Side-chain swaps in a minibinder against a bacterial DUF86 domain-containing protein

The starting design was an 83-residue minibinder that laid its second and third helices against a bacterial DUF86 domain-containing protein. All the complexes described here were modelled, and every outcome is a prediction drawn from them rather than a measurement.

Target sequence: MVNQNIIKAKIGHIESNLQRLKEKQNITLNELKKNKDAQDIIIHNLQLSIQGCIDIASHIISDQSWPVPDTLAGLFEILMEHEIISEELSNRLKEMVGFRNIIIHEYGTLDLDKVYNILNQDIQDIYSFMKQVCIYAKI

Starting design: MELTPRERLIIIFQFIIRFLEDVLAAEEDDDDDDDDDEDDYLRKLIDQLRPLLDKPDITDKDFKKMDVIMYLMFNTYLDIVDR

Structure prediction before any mutation:
């Protein structure tokens, strides 16, 4: 049985990371390109936010005794198949896993235009994920 | 000394499993039900990893799945030690 307190704690960590990102949302693209510290804060907290979503998904899958998928993106496909999240959200979260993998393996070649767009548009998908998880977990 | 990189990785995974089993054995002295959810998840991950390690011919697909399981075991371990 899923422990609501564990889910709440994981959501709290993600909310902390998202708050750090929200503090940076007024940055312009030119300011982002010039400010290495802001780049590092944004990229780090994006990575941690996406990791938090992965951790929540894996916890739900374990609670249901569903098999581990072949990829981390596959965790969100399993949640979609069981109607915990929408197909649209699953597809966007899978793209975020792809971005997370780029951060880890290709940090020096990151496209700052893409980082800027994710900061300003795609963090809403993380909020939507937490909302749909709260509905599933009856929080 | 003649181990391939894959054979060395398998030995490392086996060592990590033994370490995590020792962590779980130490946690059995704590009867708090809330603590057991992460322990149960870690046990399920180990149970999925062990058959893959025992295969006589571990495929590239198997290694991809082992990498996912290892990532999840590490994060679950961090949750256990942080509580």
């Amino acid at each position: 049985m899923v422990n609501q307190n564990i889910i709440k704690a994981k959501i709290g960590h993600i909310e902390s990371n998202l708050q750090r990102l929200k503090e940076k949302q007024n940055i312009t693209l030119n300011e982002l390109k010039k400010n290495k510290d802001a780049q590092d804060i944004i990229i780090h907290n994006l990575q941690l936010s996406i990791q938090g979503c992965i951790d929540i998904a894996s916890h739900i899958i374990s609670d249901q005794s569903w098999p581990v998928p072949d990829t981390l993106a596959g965790l969100f496909e399993i949640l979609m198949e069981h109607e915990i999240i929408s197909e649209e959200l699953s597809n966007r979260l899978k793209e975020m896993v792809g971005f997370r993998n780029i951060i880890i393996h290709e940090y020096g070649t990151l496209d700052l235009d893409k980082v800027y767009n994710i900061l300003n548009q795609d963090i809403q998908d993380i909020y939507s994920f937490m909302k749909q998880v709260c509905i599933y977990a009856k929080i | 000394m003649e181990l391939t990189p894959r054979e060395r990785l398998i030995i490392i995974f086996q060592f990590i499993i033994r370490f995590l089993e020792d962590v779980l054995a130490a946690e059995e002295d704590d009867d708090d039900d809330d603590d057991d959810d992460e322990d149960d998840y870690l046990r399920k991950l180990i149970d999925q990893l062990r058959p893959l390690l025992d295969k006589p011919d571990i495929t590239d697909k198997d290694f991809k799945k082992m990498d996912v399981i290892m990532y999840l075991m590490f994060n679950t371990y961090l949750d256990i030690v942080d509580r």

On binder helix 2, Asp37, Tyr41 and Lys44 hydrogen-bonded to target Asn3, Ser58 and the Ser62 backbone, respectively, and Gln48 to the backbone of target Val68. On helix 3, Lys61, Lys65, Val68 and Ile69 lined the target loop spanning Val68 to Thr71. Binder Tyr71 hydrogen-bonded to target Gln51 and Arg100, binder Leu72 rested on target Ser58, and binder Asp79 formed a salt bridge with target Lys10. Both chains had a Val68 and a Leu72, which are easily confused.

1. V68L/N75H was predicted to impair binding relative to the starting design. Binder Val68 had sat against target Val68 and Thr71, while binder Asn75 only grazed target Gln51 and Asp55. Both swaps added bulk, but the variant could not be placed reliably on the target, so neither could be singled out.

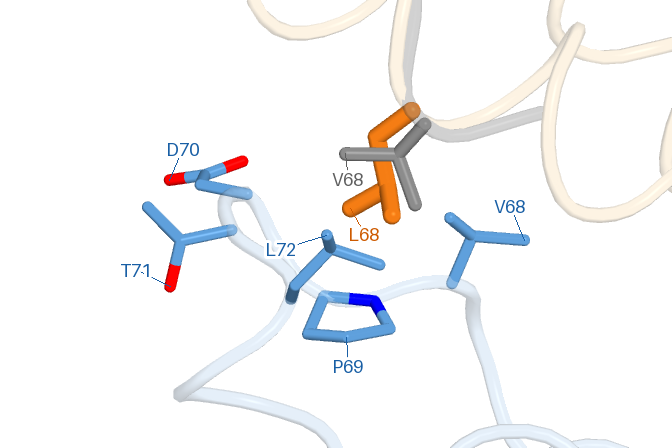
V68L beside target Val68, Pro69 and Thr71, with the old side chain gray, the new one orange and target residues blue. Throughout, dashed lines are the polar contacts of just the one model drawn; only those that persist from model to model count as bonds in the text.

2. K44R/V68I was inferior to the starting design by the score. Binder Lys44 had donated a hydrogen bond to the backbone of target Ser62, and binder Val68 had touched the target loop. Arginine keeps the charge and isoleucine the branching, yet even these conservative swaps left no dependable pose to interpret.

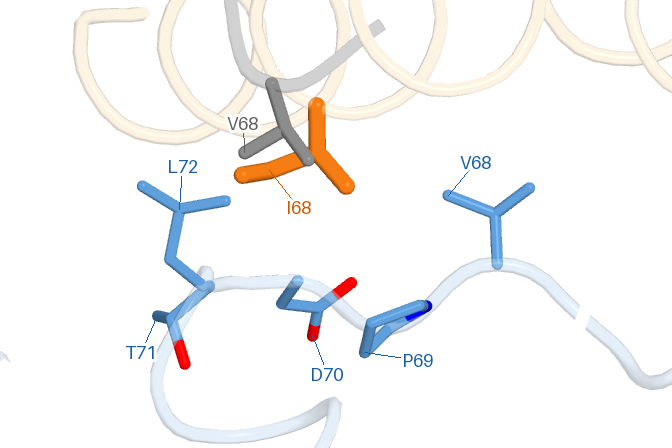
V68I beside the target stretch from Val68 to Leu72.

3. With Y41F/K65E, the modelled interaction got weaker. Phenylalanine lacks the hydroxyl available to binder Tyr41 for bonding to target Ser58, and glutamate cannot replace binder Lys65 as a donor to the target Val68 backbone. Either loss might have mattered, but the variant's placement was uncertain. The starting design remained the current lead.

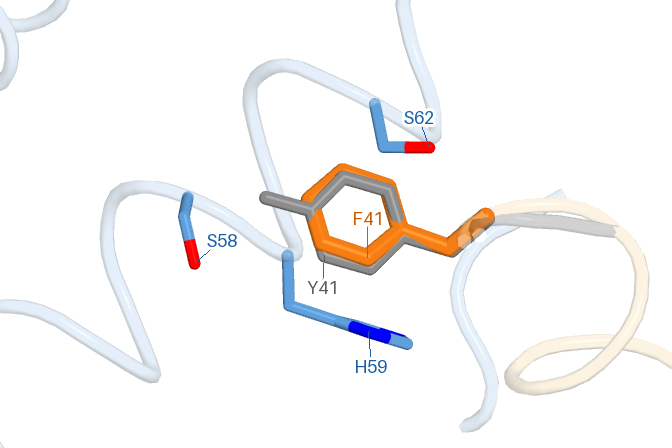
Y41F near target Ser58, His59 and Ser62, with the variant laid onto the earlier design's pose.

4. Y71W was predicted to strengthen binding greatly, and the variant became the current lead. Binder Tyr71's hydrogen bonds to target Gln51 and Arg100 gave way to a tryptophan lying across target Gln51, Ile54, Asp55 and Leu72. The broader ring probably suited this partly nonpolar patch. The whole pose also shifted: binder Tyr41 left target Ser58 for Ser65 and the Trp66 backbone, and binder Leu45 met target Val68. Meanwhile binder Asp37 came off target Ile6, and binder Gln48 lost its hydrogen bond.

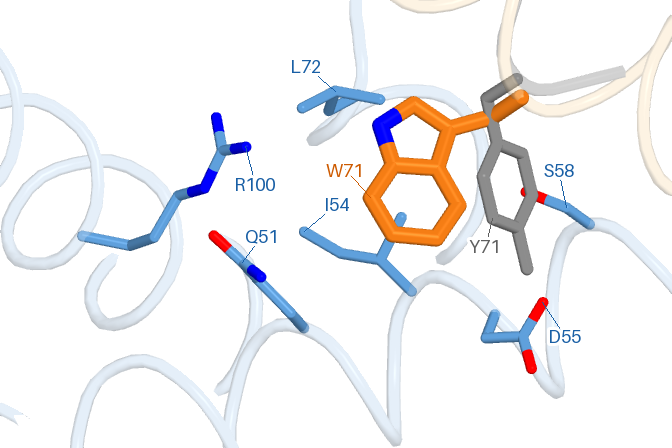
Y71W among target Gln51, Ile54, Asp55, Leu72 and Arg100, with the old binder laid onto the new pose.

5. N75Q made the design far less likely to bind, by the model. In the current lead, binder Asn75 hydrogen-bonded to target Asp55 and lay against Ser58 and His59, and glutamine did the same. Elsewhere, binder Thr76 gained hydrogen bonding to target Ser62, but binder Trp71 parted from target Gln51 and binder Leu45 from target Val68. The longer side chain may have nudged the binder out of its fit.

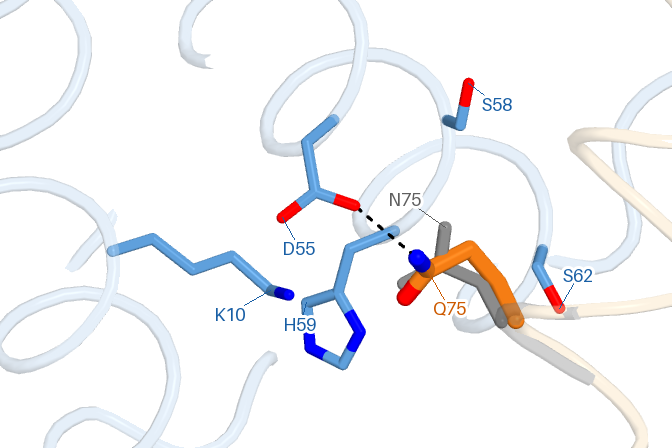
N75Q with target Asp55, Ser58 and His59.

6. Q48F/V68E was far inferior to the current lead by the score. Binder Gln48 had touched target Val68, and binder Val68 had nestled among target Pro69, Thr71, Leu72 and Leu75. Burying a carboxylate in such a nonpolar pocket is usually costly. That was a plausible cause, though the model found no trustworthy pose and the phenylalanine was never tested alone.

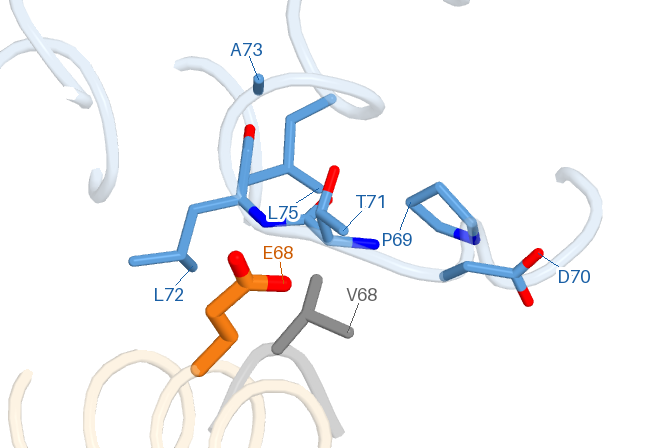
V68E near target Pro69, Thr71, Leu72 and Leu75, with the variant laid onto the earlier design's pose.

7. L72W was predicted to weaken binding sharply. Binder Leu72 had fitted between target Ser58, Ile61 and Val68. With tryptophan there, the binder had no convincing placement, which suggested that the space could not take a large, rigid ring.

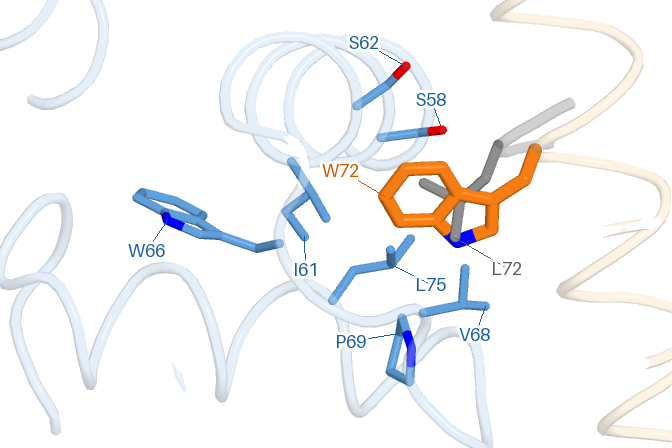
L72W with target Ser58, Ile61, Ser62 and Val68.

8. D67E/L72V was predicted to improve binding, and both swaps joined Y71W in the current lead. Binder Glu67 preserved the aspartate's salt bridge to target Arg100 and its contact with target Leu72. Binder Val72 kept the leucine's partners and added target Ser62. Binder Val68 now reached target Val68, and binder Asn75 and the Thr76 backbone hydrogen-bonded to target His59 and Ser62, respectively. Binder Gln48 left the target loop, and binder Asp79 no longer sat close to the like-charged target Asp63. A smaller valine or a longer acid might have let the helix settle better, but their effects were not separated.

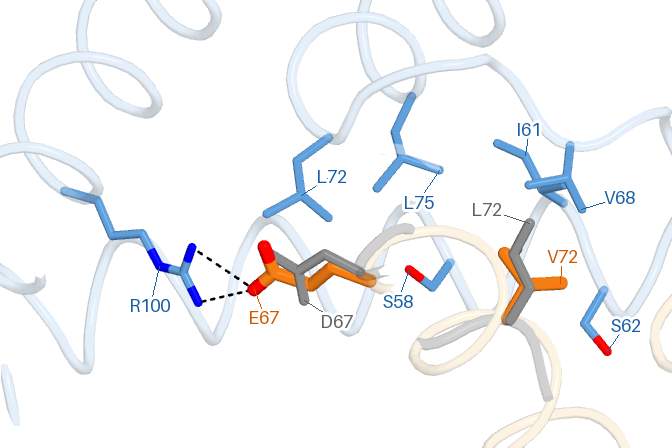
L72V and D67E with target Ser58, Ile61, Ser62, Val68, Leu72 and Arg100.

9. With Y41K, the modelled interaction got much weaker. Binder Tyr41 had lain across target Ser62, Ser65 and Trp66 while hydrogen-bonding to the Trp66 backbone. Lysine bonded to target Ser65 and the Ser62 backbone but supplied none of that packing, and binder Leu45 and Val72 lost touch with target Val68 and Ile61, respectively. Polar contacts apparently could not stand in for the ring.

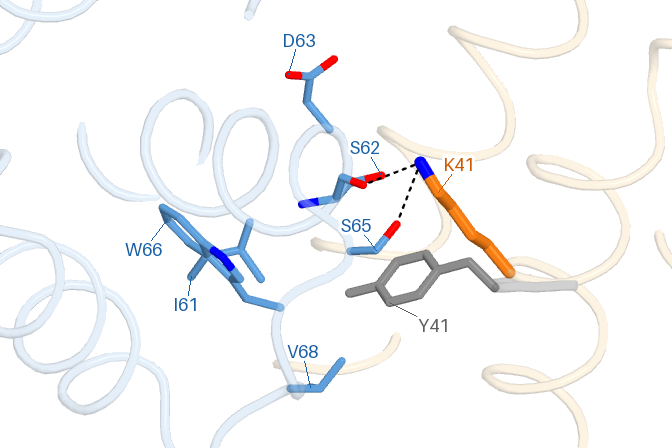
Y41K beside target Ser62, Ser65 and Trp66.

10. V68T/N75Q was inferior by the score. Binder Thr68 kept the valine's neighbours and added a hydrogen bond to the backbone of target Leu72. Binder Gln75 still bonded to target Asp55 but exchanged the asparagine's bond to His59 for one to Lys10. These contacts did not clearly explain the decline.

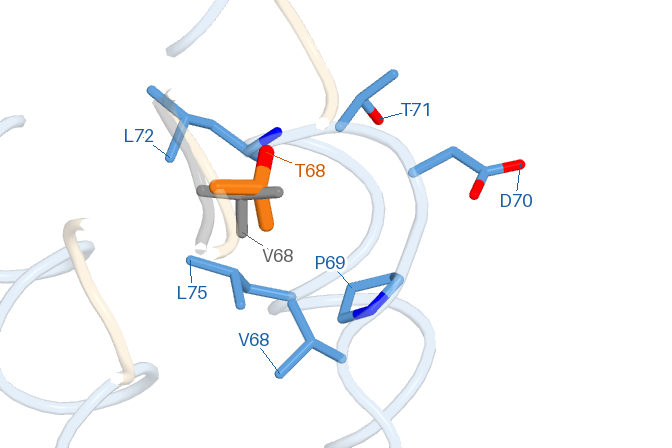
V68T among target Val68, Pro69, Thr71, Leu72 and Leu75.

11. Y41N/N75Q was predicted to impair binding severely. Binder Asn41 bonded to target Ser65 and the Ser62 backbone but did not reach Trp66. Binder Gln75 bonded to target Lys10 in place of Asp55 and His59, and binder Lys65 lost its bond to the target Pro69 backbone. Swaps at both positions had already fared poorly alone, so both may have contributed.

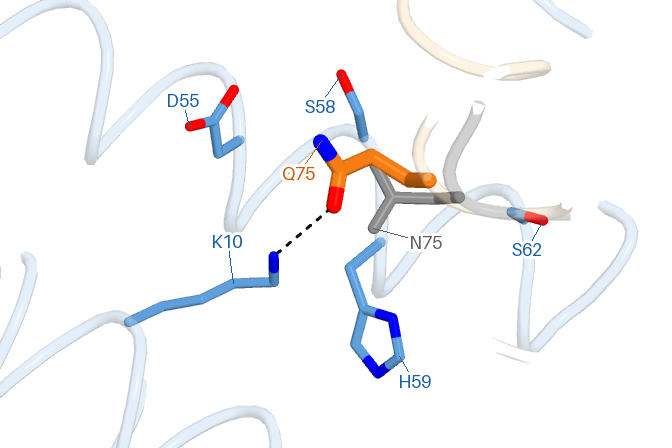
N75Q with target Lys10, Asp55, Ser58 and His59.

12. V68T alone left the design less likely to bind, by the model. Threonine is nearly the shape of valine, and it again filled the same pocket while bonding to the target Leu72 backbone. Perhaps that bond did not repay the cost of taking a hydroxyl out of water.

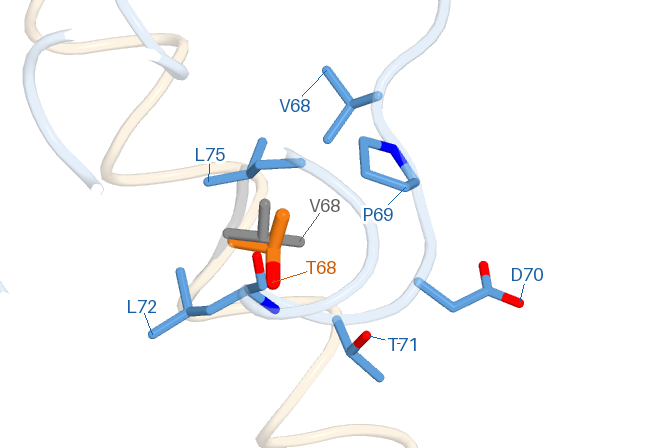
V68T with target Pro69, Thr71, Leu72 and Leu75.

13. I16A/D79I was superior by the score, and both swaps were carried into the current lead. Binder position 16, in helix 1, had no lasting contact with the target before or after. Binder Asp79 had only brushed the surface, whereas Ile79 lay against target His59, Ser62 and Asp63. Binder Asp82 also engaged target Asn3 and Ile6, and the binder Val72 backbone bonded to target Ser62, although binder Leu45 left target Val68. Trading an acid for nonpolar packing beside target Asp63 seemed the likelier explanation, but neither swap was isolated.

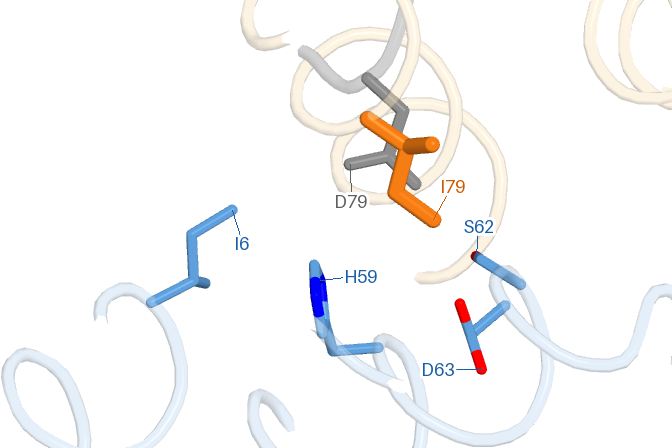
D79I beside target Ile6, His59, Ser62 and Asp63.

14. V68T/D82S left predicted binding about unchanged, and the current lead stood. Binder Thr68 made its familiar bond to the target Leu72 backbone. Binder Ser82 lost the aspartate's hydrogen bond to target Asn3 and scarcely reached Ile6, while binder Leu45 returned to target Val68. These changes were either minor or offset one another.

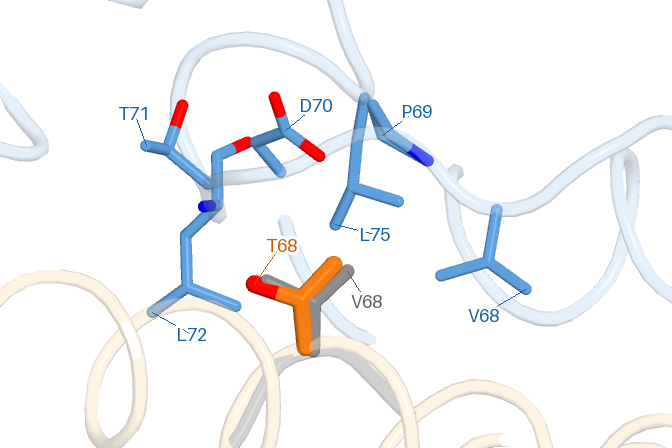
V68T near target Val68, Thr71 and Leu72.

15. V68T, this time alone on the newer lead, was about level by the score and was not kept. The bond to the target Leu72 backbone reappeared, binder Leu45 touched target Val68, and binder Lys64 touched target Thr71. The added packing may have balanced the cost of burying the hydroxyl. Set beside trial 12, this showed that a swap's predicted effect can depend on the rest of the design.

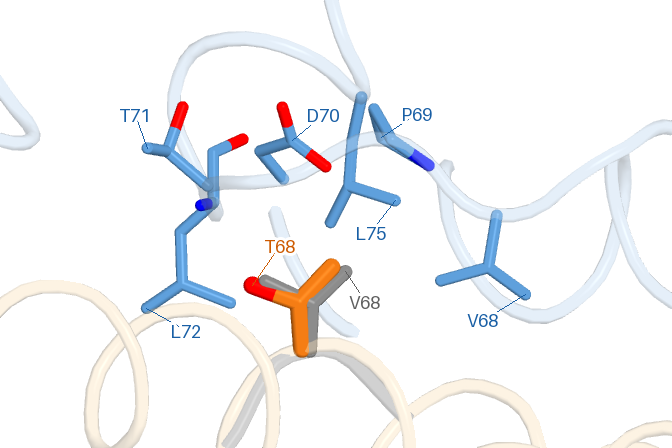
V68T alongside target Val68, Pro69, Thr71 and Leu72.

16. V72Q was predicted to weaken binding greatly. Binder Val72 had been enclosed by target Ser58, Ile61, Ser62 and Val68, and the glutamine variant could not be positioned with any certainty. A longer, polar side chain probably suited this tight, partly hydrophobic site poorly.

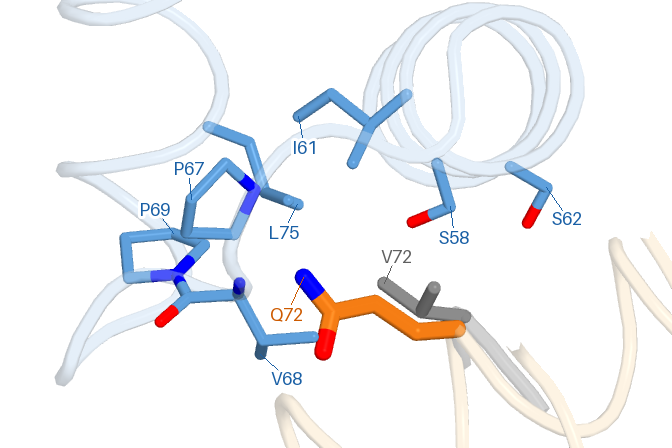
V72Q near target Ser58, Ile61, Ser62 and Val68, with the variant laid onto the earlier design's pose.

17. With M1G/D34P, the modelled interaction stayed much the same, and neither swap was kept. Both positions lay in binder loops and made no consistent target contact in either form. Glycine and proline alter backbone flexibility, which seemed to matter little at these sites.

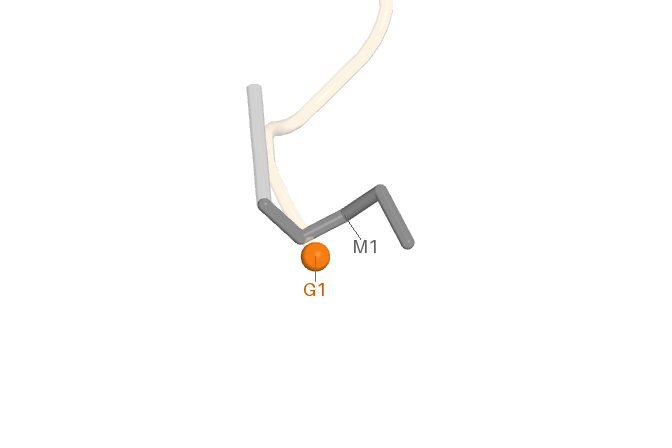
M1G, with no target residue close enough to be drawn.

18. E67L/L78N made binding far less likely, by the model. Binder Glu67 had paired with target Arg100 and touched target Leu72, and binder Leu78 had rested on target Ile6. Neither replacement held on to the target. Binder Trp71 gained contacts with target Asp55 and Ser58, but binder Asn75 lost a bond to target Lys10 and binder Asp82 came off Ile6. The missing salt bridge, the missing hydrophobic contact or both could have been responsible.

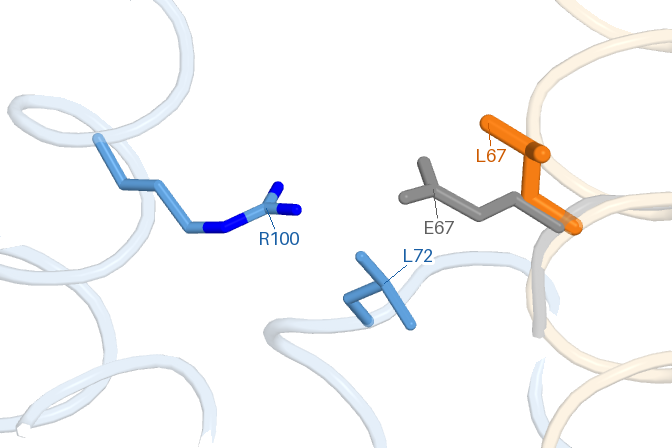
E67L with target Leu72 and Arg100.

The best design overall came from trial 13 and carried I16A/D67E/Y71W/L72V/D79I. It was far superior to the start by the score, and its interface was modelled with confidence.

Final design: MELTPRERLIIIFQFAIRFLEDVLAAEEDDDDDDDDDEDDYLRKLIDQLRPLLDKPDITDKDFKKMEVIMWVMFNTYLIIVDR

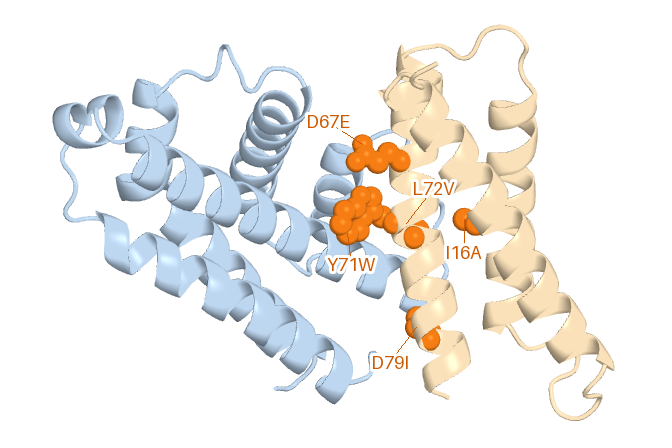
The whole final complex, with the target pale blue, the binder pale orange and side chains that differ from the start as orange spheres.

The predictions favor a binder that grips this target mainly through helix 3. The clearest gain came from tryptophan at binder position 71, spread over target Gln51, Ile54, Asp55 and Leu72. Beside it, they favor compact nonpolar residues: binder Val68 in the pocket around target Pro69 and Leu75, and binder Val72 against target Ile61. A short amide at binder position 75 suits target Lys10, Asp55 and His59, and on helix 2, tyrosine at 41 covers target Ser62, Ser65 and Trp66.

With less direct support, they also favor binder Lys65 and Glu67 opposite target Asp70 and Arg100, binder Thr76 bonding to target Ser62, and nonpolar binder residues at 78 and 79 against target Ile6 and His59, respectively. They disfavor bulky or long polar side chains at binder position 72, glutamine at 75 and loss of the ring at 41. At binder position 68, larger or charged residues fared poorly, though only tested in paired swaps, and threonine was at best neutral despite its extra hydrogen bond.